# Fitting a minibinder to a bacterial PC4 domain

The binder covers a stretch of β-strands and adjoining loops, where exposed nonpolar and aromatic side chains lie among polar and charged ones. This surface belongs to a bacterial transcriptional coactivator p15 (PC4) C-terminal domain-containing protein. The binder has 63 residues and meets it with two helices and the long loop between them.

Target sequence: MSSTVEDLTIHYEEDGQIIVKELDKEVLTKGAWTTIMFRYQQLDRKTEEYGKDMYTIRRFRKMKGEYRPQSKFNISSPAQARKIIDALEGWLKDVEE

Starting binder: SREEQIEETKAALRYYRRMEMGYAPDPYGPVENGGPMPSDKQIDHAMYMIRVLEARLAELEAQ

Co-folded model of the target and the binder:
């Protein structure tokens, strides 16, 4: 398990084949509870090509010097991401920053 | 046989590596609203089993 936020990743491979390809990482909240949004692509078993951009929000808890995954929320397409953005932007219009 | 033991060890390693990273049962499968992340106990067990199985595989392949 990772001991630093910089080492936290969703990258995953088997037998030299990258199945989950991490493209980007945005740390949203840092501390004892760390939230990171990753942009990634998944290898399609049938076509052997990487698919569309996907996104996942992962929460980690630091325990005994190591970060442990706690929960996730997956955003499986840019279209789903757009719906989330539009909703949040609409709600935030009335909120002072 | 040794070959069978190697294949069984590799299959077990695959299972626990997927569990540790939160990709069980299938890292190729649909990721929308997938099952929960593994518990701390599941991760601890997977990490232990990975170390044991990697040592076992190294022994088998060294013969």
């Amino acid at each position: 398990m990772s001991s630093t936020v910089e080492d936290l990743t969703i990258h995953y491979e088997e037998d030299g084949q990258i199945i989950v390809k991490e493209l980007d990482k945005e740390v949203l909240t840092k501390g004892a509870w760390t939230t990171i949004m990753f942009r990634y692509q998944q290898l399609d078993r049938k076509t052997e090509e990487y698919g569309k951009d996907m996104y996942t929000i992962r929460r980690f808890r630091k325990m005994k010097g190591e970060y442990r995954p706690q929960s996730k929320f997956n955003i499986s397409s840019p279209a789903q991401a757009r719906k989330i953005i539009d909703a949040l932007e609409g709600w935030l219009k009335d909120v002072e920053e | 046989s040794r070959e069978e033991q190697i294949e069984e060890t590799k299959a077990a390693l695959r299972y626990y590596r997927r569990m540790e990273m939160g990709y069980a049962p299938d890292p190729y499968g649909p990721v929308e609203n997938g099952g929960p992340m593994p518990s701390d106990k599941q991760i601890d067990h997977a990490m232990y089993m990975i170390r044991v199985l990697e040592a076992r595989l190294a022994e088998l392949e060294a013969q």

All structures and binding outcomes here are computed predictions, with no affinity measurements behind them. Each candidate is compared with the working design, the best so far. Target residues are always marked as such, and all others belong to the binder.

## Arginine 14 to glutamate, arginine 18 to isoleucine, tyrosine 28 to phenylalanine

Problem: What happens when helix 1 gives up two arginines and the loop a hydroxyl?

Solution: Computed binding goes down sharply, and no reliable pose emerges. Originally, Arg14 rests against target Glu14 and Arg18 forms a salt bridge with it, while Tyr28 lies on target Ile19, Leu43 and Arg45. Removing the bridge and adding an acid nearby may turn attraction into repulsion.

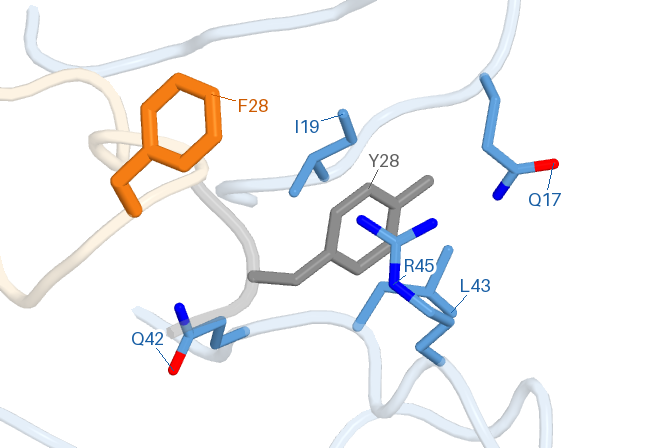
Tyrosine 28 to phenylalanine on the earlier pose, with the old side chain gray, the new one orange, and target Gln17, Ile19, Gln42, Leu43 and Arg45 blue. In every panel, a dashed line is a polar contact in that particular model; some don't hold up in repeat predictions, and the text doesn't count them.

## Glutamate 20 to alanine, tyrosine 23 to methionine, tyrosine 28 to tryptophan

Problem: How does replacing both loop tyrosines and a helix 1 acid fare?

Solution: The candidate ranks far lower, and its placement is uncertain. Glu20 normally touches target Met1, while Tyr23 sits against target Tyr12 and Val20. Methionine lacks that flat ring, and tryptophan may be too bulky for the site of Tyr28.

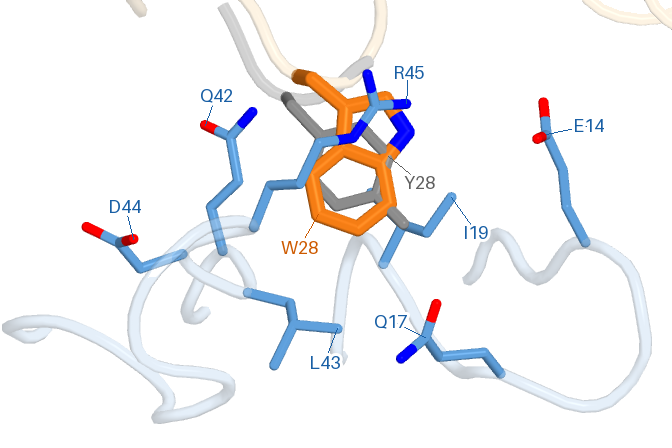
Tyrosine 28 to tryptophan, with target Gln17, Ile19, Gln42, Leu43 and Arg45.

## Methionine 21 to valine, valine 31 to tryptophan

Problem: What follows from shortening a helix 1 side chain and enlarging one in the loop?

Solution: The pair is predicted to weaken binding, leaving no dependable pose. In the working design, Met21 reaches target Tyr12 and Val31 meets target Met54. Valine might fall short at the first site, or tryptophan might crowd the second.

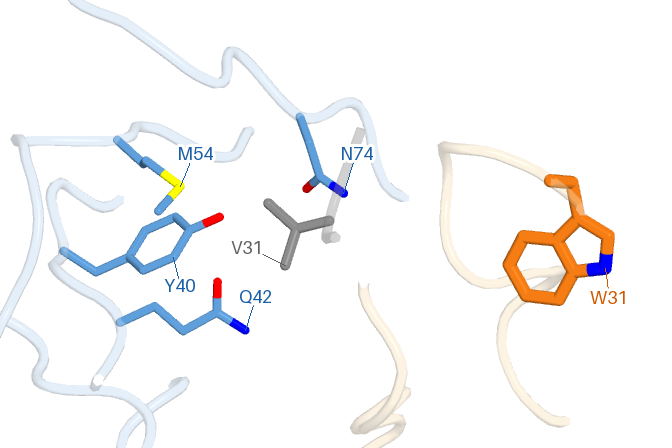
Valine 31 to tryptophan on the earlier pose, with target Tyr40, Gln42, Met54 and Asn74.

## Arginine 14 to methionine, tyrosine 23 to phenylalanine, isoleucine 43 to lysine

Problem: A positive charge moves from helix 1 to helix 2, and the loop drops a hydroxyl. Which way does computed binding go?

Solution: It goes down, and the binder cannot be placed confidently. Ile43 ordinarily lies against target Met1, Arg68 and Pro69, so lysine could bring like charges together. The mutations also remove the arginine beside target Glu14 and the hydroxyl that bonds to the backbone of target Ile10, so the cause remains open.

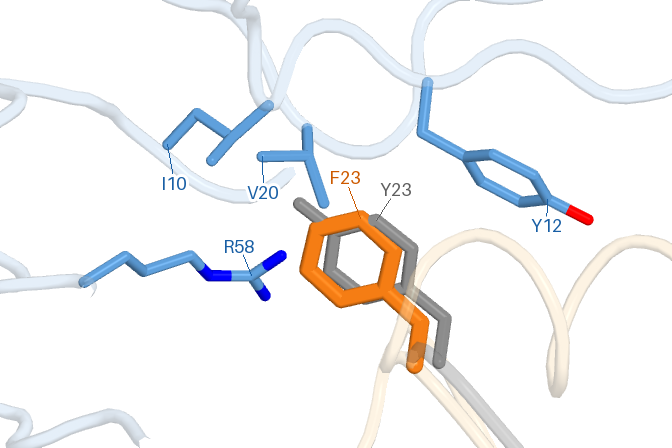
Tyrosine 23 to phenylalanine, with target Ile10, Tyr12, Val20 and Arg58.

## Threonine 9 to valine, tyrosine 23 to proline, methionine 37 to phenylalanine

Problem: How do these nonpolar replacements in helix 1 and the loop rank?

Solution: They rank far lower, without a trustworthy pose. Thr9 has no lasting target contact, but Met37 stretches along target Pro69 through Lys72, where a rigid ring may fit poorly. Proline also removes the aromatic face of Tyr23 and restricts the backbone.

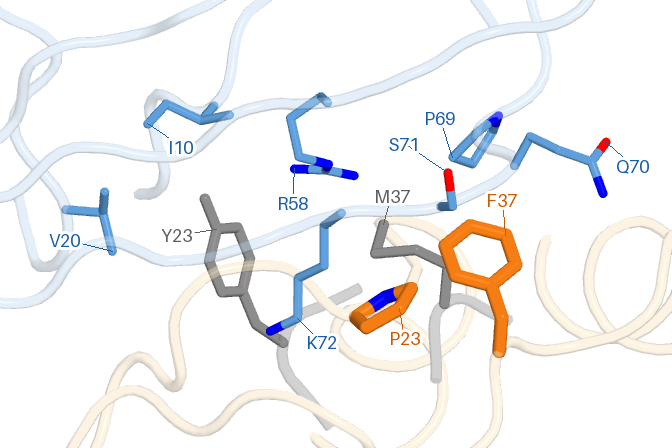
Methionine 37 to phenylalanine and tyrosine 23 to proline, with target Ile10, Val20, Arg58 and Pro69 through Lys72.

## Glutamate 20 to tyrosine, tyrosine 23 to proline, glycine 34 to phenylalanine

Problem: What if that proline comes with new aromatics in helix 1 and the loop?

Solution: The calculation strongly disfavors this, and the pose is unresolved. Losing the Tyr23 ring is a plausible cause shared with the previous candidate, although added bulk near target Met1 or Lys72 could contribute.

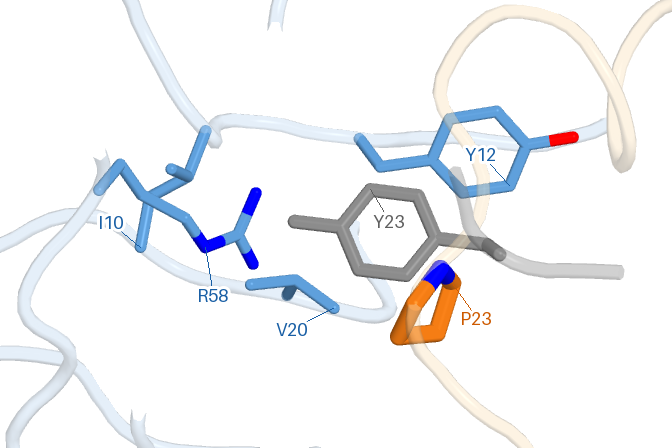
Tyrosine 23 to proline on the earlier pose, with target Ile10, Tyr12, Val20 and Arg58.

## Aspartate 26 to threonine, glycine 29 to alanine, aspartate 40 to glycine

Problem: The loop and helix 2 each shed an acid, and a loop glycine acquires a methyl. What results?

Solution: The result is a predicted loss. The salt bridges from Asp26 to target Arg45 and from Asp40 to target Arg68 disappear, as does the backbone hydrogen bond from Gly29 to target Gln42. The binder shifts, and new contacts at Met21 and Gly22 apparently cannot compensate.

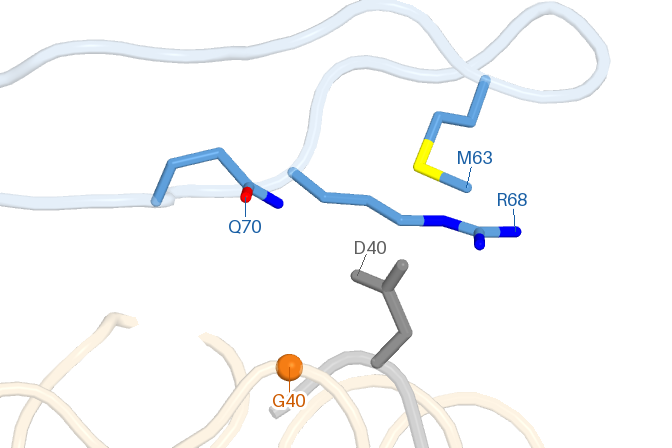
Aspartate 40 to glycine, with target Met63, Arg68 and Gln70.

## Glutamate 7 to alanine, tyrosine 23 to phenylalanine, glycine 34 to glutamine

Problem: What happens when helix 1 sheds an acid and the loop drops a hydroxyl but adds an amide?

Solution: Computed binding goes up sharply, and this becomes the working design. Phe23 gives up the hydrogen bond to target Ile10 and instead nestles against it, still touching target Tyr12 and Val20. Where Gly34 only grazes the surface, Gln34 hydrogen-bonds to target Lys72, whose amine suits an amide oxygen. The backbones of Met21 and Gly22 gain bonds to target Arg58 and Lys72, respectively.

Position 7 stays out of steady contact, making the loop mutations the likelier contributors, though none is tested alone.

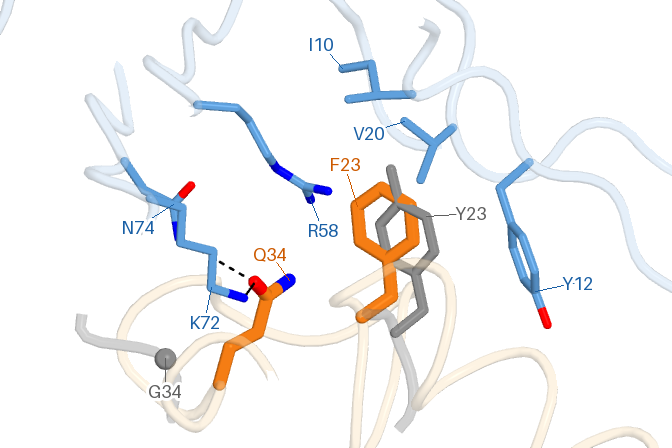
Tyrosine 23 to phenylalanine and glycine 34 to glutamine, with target Ile10, Tyr12, Val20, Lys72 and Asn74.

## Glycine 22 to aspartate, valine 31 to proline

Problem: How does the loop respond to an added acid and a proline?

Solution: There is a large predicted loss. Asp22 gains a salt bridge to target Lys72, and Pro31 keeps valine's contacts. However, the backbone bonds from Met21 to target Arg58 and from Gly35 to target Lys72 vanish, and Met37 leaves target Arg58. Glycine may permit a loop shape worth more than the new charge pair.

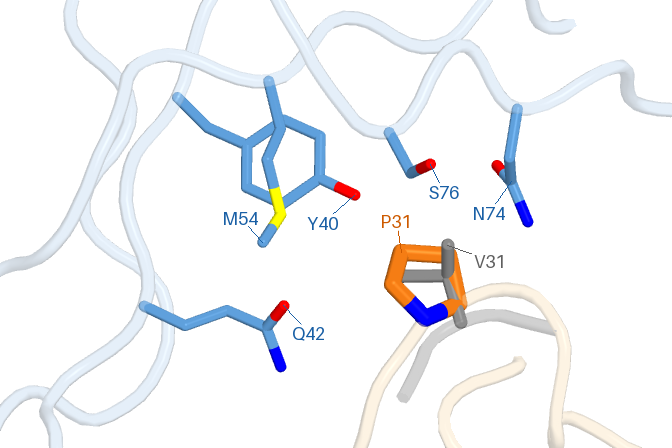
Valine 31 to proline, with target Tyr40, Gln42, Met54, Asn74 and Ser76.

## Tyrosine 28 to tryptophan, glutamine 34 to asparagine

Problem: What do a larger ring and a shorter amide do in the loop?

Solution: They are predicted to weaken binding greatly. Tyr28 hydrogen-bonds to target Gln17 and covers target Ile19, Leu43 and Arg45, whereas Trp28 finds no stable partner. Neighboring Pro27 also loses its contacts, suggesting that the larger ring dislodges this segment. Asn34 bonds to target Lys72 only through its backbone.

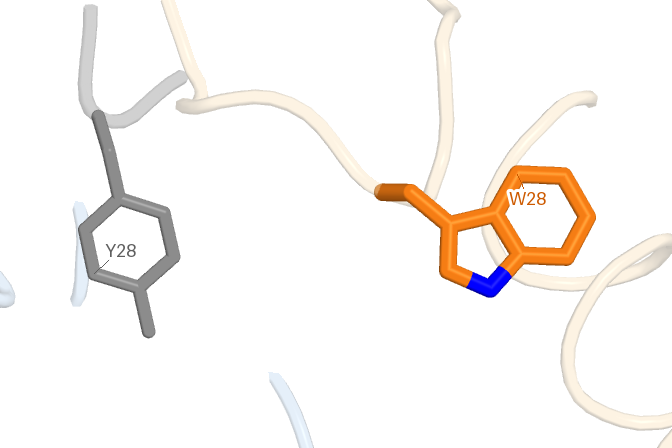
Tyrosine 28 to tryptophan, with the old binder laid onto the new pose.

## Arginine 18 to tyrosine, proline 27 to tyrosine, valine 31 to leucine

Problem: Where does a candidate with leucine in the loop and two more tyrosines rank?

Solution: It ranks far lower and has no convincing pose. Tyr18 cannot reproduce the salt bridge to target Glu14. Larger side chains may also disturb the fit of Pro27 on target Tyr12 and Ile19, and of Val31 on target Met54.

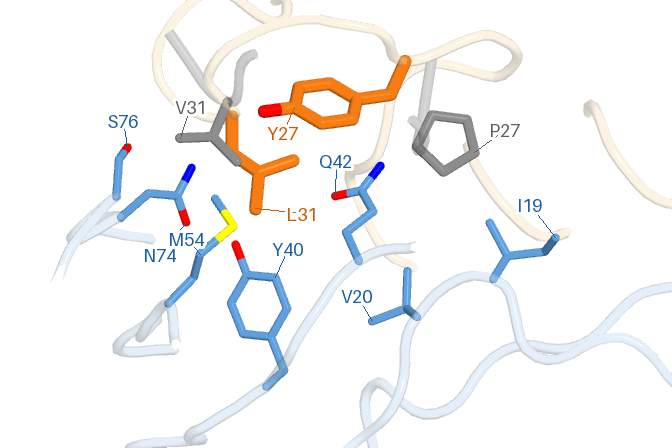
Valine 31 to leucine and proline 27 to tyrosine, with target Ile19, Val20, Gln42, Met54 and Asn74.

## Arginine 14 to glycine, proline 27 to lysine

Problem: What comes of moving a positive charge from helix 1 to the loop?

Solution: Computed binding goes down, and the binder repositions. Gly14 merely brushes target Glu14. Lys27 makes a backbone bond to target Arg45 but abandons proline's seat on target Tyr12 and Ile19. Tyr28 loses contacts too, so proline may help position its neighbor.

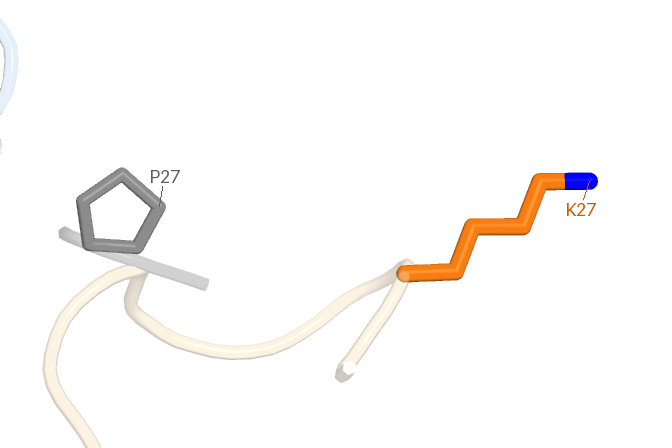
Proline 27 to lysine, with the old binder superimposed on the new pose.

## Alanine 24 to aspartate, proline 27 to glycine, valine 31 to proline

Problem: What if the loop gains an acid and a proline moves along it?

Solution: The calculation strongly disfavors the candidate. Position 24 remains without a steady partner, Gly27 loses proline's contacts, and Tyr28 leaves target Gln17, Ile19 and Leu43. Pro31 only skims target Gln42. Flexible glycine may let the loop rearrange, as new backbone bonds from Glu32 and Asn33 suggest.

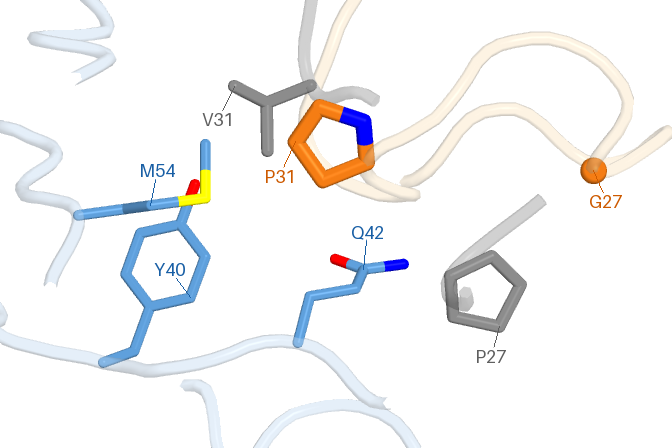
Valine 31 to proline and proline 27 to glycine on the new pose, with target Tyr40, Gln42 and Met54.

## Arginine 17 to leucine, glutamine 34 to aspartate, aspartate 40 to glutamine

Problem: How do charge changes across both helices and the loop fare?

Solution: They bring a large predicted loss and a shifted pose. Leu17, like arginine, hardly reaches target Tyr12. Asp34 loses the hydrogen bond to target Lys72 despite its complementary charge, perhaps because it is too short. Gln40 trades the salt bridge with target Arg68 for hydrogen bonds to target Pro69 and Gln70, and Pro27 leaves its site.

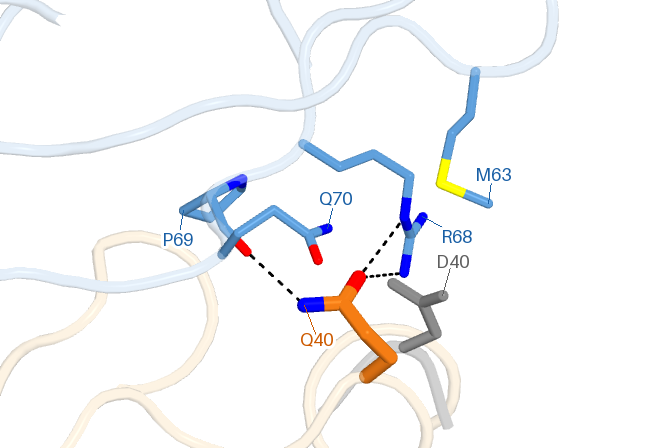
Aspartate 40 to glutamine, with target Met63, Arg68, Pro69 and Gln70.

## Aspartate 26 to alanine, glycine 35 to glutamate

Problem: What does relocating a negative charge within the loop do?

Solution: Computed binding goes down steeply. Ala26 cannot pair with target Arg45, Glu35 loses glycine's backbone bond to target Lys72, and Pro27 is displaced. Near this lysine, backbone geometry seems to matter more than opposite charge.

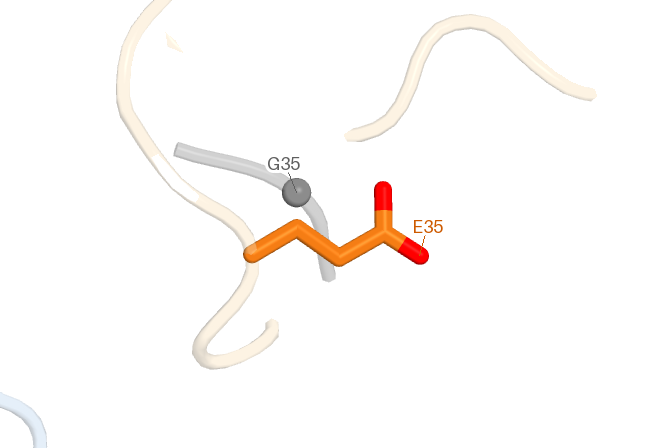
Glycine 35 to glutamate in close-up.

## Arginine 17 to lysine, methionine 21 to arginine, phenylalanine 23 to methionine

Problem: How do these flexible side chains fare where helix 1 meets the loop?

Solution: The candidate ranks far lower. Lys17 has no lasting contact. Arg21 and Met23 still touch target Tyr12, but neither retains the packing against target Ile10, and Met23 also misses target Val20. Arg21 bonds to the backbone of target His11 while losing its link to target Arg58. Poorer coverage of the nonpolar patch is a likely explanation.

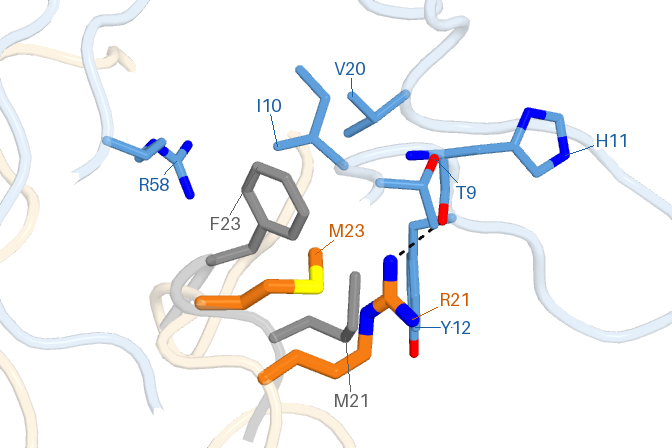
Methionine 21 to arginine and phenylalanine 23 to methionine, with target Ile10, His11, Tyr12, Val20 and Arg58.

## Glutamate 20 to lysine, valine 31 to proline

Problem: What happens when the loop proline accompanies a charge reversal in helix 1?

Solution: The pair gives a predicted gain, and both mutations join the working design. Lys20, like glutamate, only grazes target Met1, and Pro31 keeps valine's place on target Met54, Asn74 and Ser76. Elsewhere, Arg17 settles against target Tyr12, and the Tyr28 backbone bonds to target Gln42.

Contacts at the mutated positions do not explain the gain, though proline may steady the loop. Its earlier appearances in lower-ranked candidates may reflect the accompanying mutations.

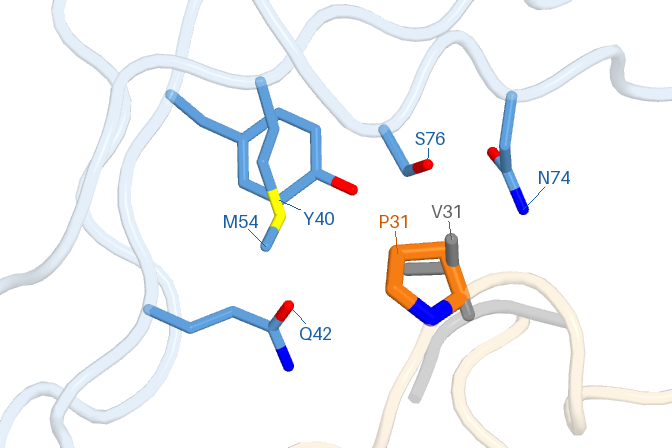
Valine 31 to proline, with target Tyr40, Gln42, Met54, Asn74 and Ser76.

## Glycine 22 to arginine, proline 31 to histidine, methionine 37 to aspartate

Problem: How does a more polar loop compare?

Solution: It is strongly disfavored by the calculation, with no reliable pose. Arg22 could repel target Lys72, and histidine may fit poorly in proline's place on target Met54. Short, charged aspartate probably cannot replace methionine's broad contact with target Arg58 and Pro69 through Lys72.

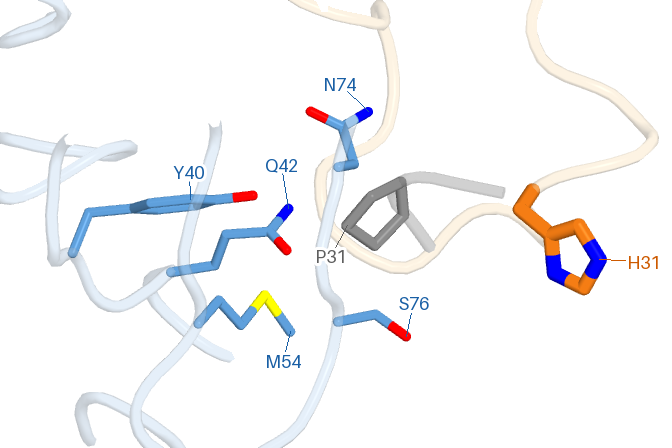
Proline 31 to histidine on the earlier pose, with target Tyr40, Gln42, Met54, Asn74 and Ser76.

## The design and its interface

The best design overall is: SREEQIAETKAALRYYRRMKMGFAPDPYGPPENQGPMPSDKQIDHAMYMIRVLEARLAELEAQ

It ranks far higher than the start and has a confidently predicted interface. It carries glutamate 7 to alanine, glutamate 20 to lysine, tyrosine 23 to phenylalanine, valine 31 to proline and glycine 34 to glutamine.

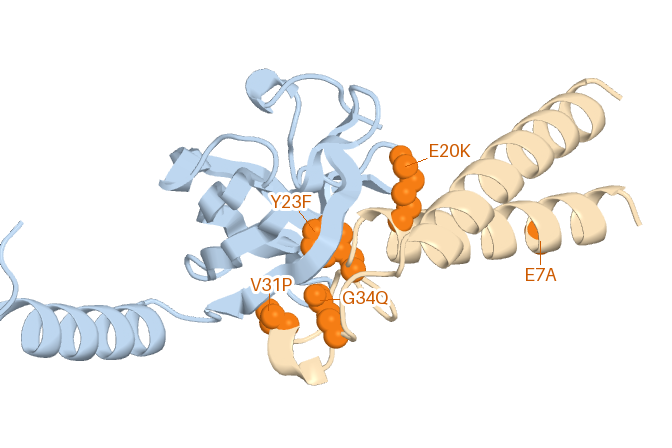
The whole final complex, with the target pale blue, the binder pale orange, and side chains that differ from the start as orange spheres.

The predictions favor nonpolar coverage of target Ile10, Tyr12, Ile19 and Val20 by Met21, Phe23, Pro27 and Tyr28, with compact Pro31 on target Met54 and flexible Met37 along target Pro69 through Lys72. Around target Lys72, they favor glycines at 22 and 35 and a long, neutral amide at 34. The helices supply charge pairs, Arg18 with target Glu14 and Asp40 and Asp44 with target Arg68, while nonpolar Ile43 rests on target Pro69.

Because mutations always come in groups, the warnings are inferences. The calculation disfavors candidates that remove the aromatic ring at 23, replace Pro27, put tryptophan at 28 or 31, strip existing salt bridges, or add charges at 22, 34 or 35. Preserving the loop's shape appears to count for more than adding a salt bridge.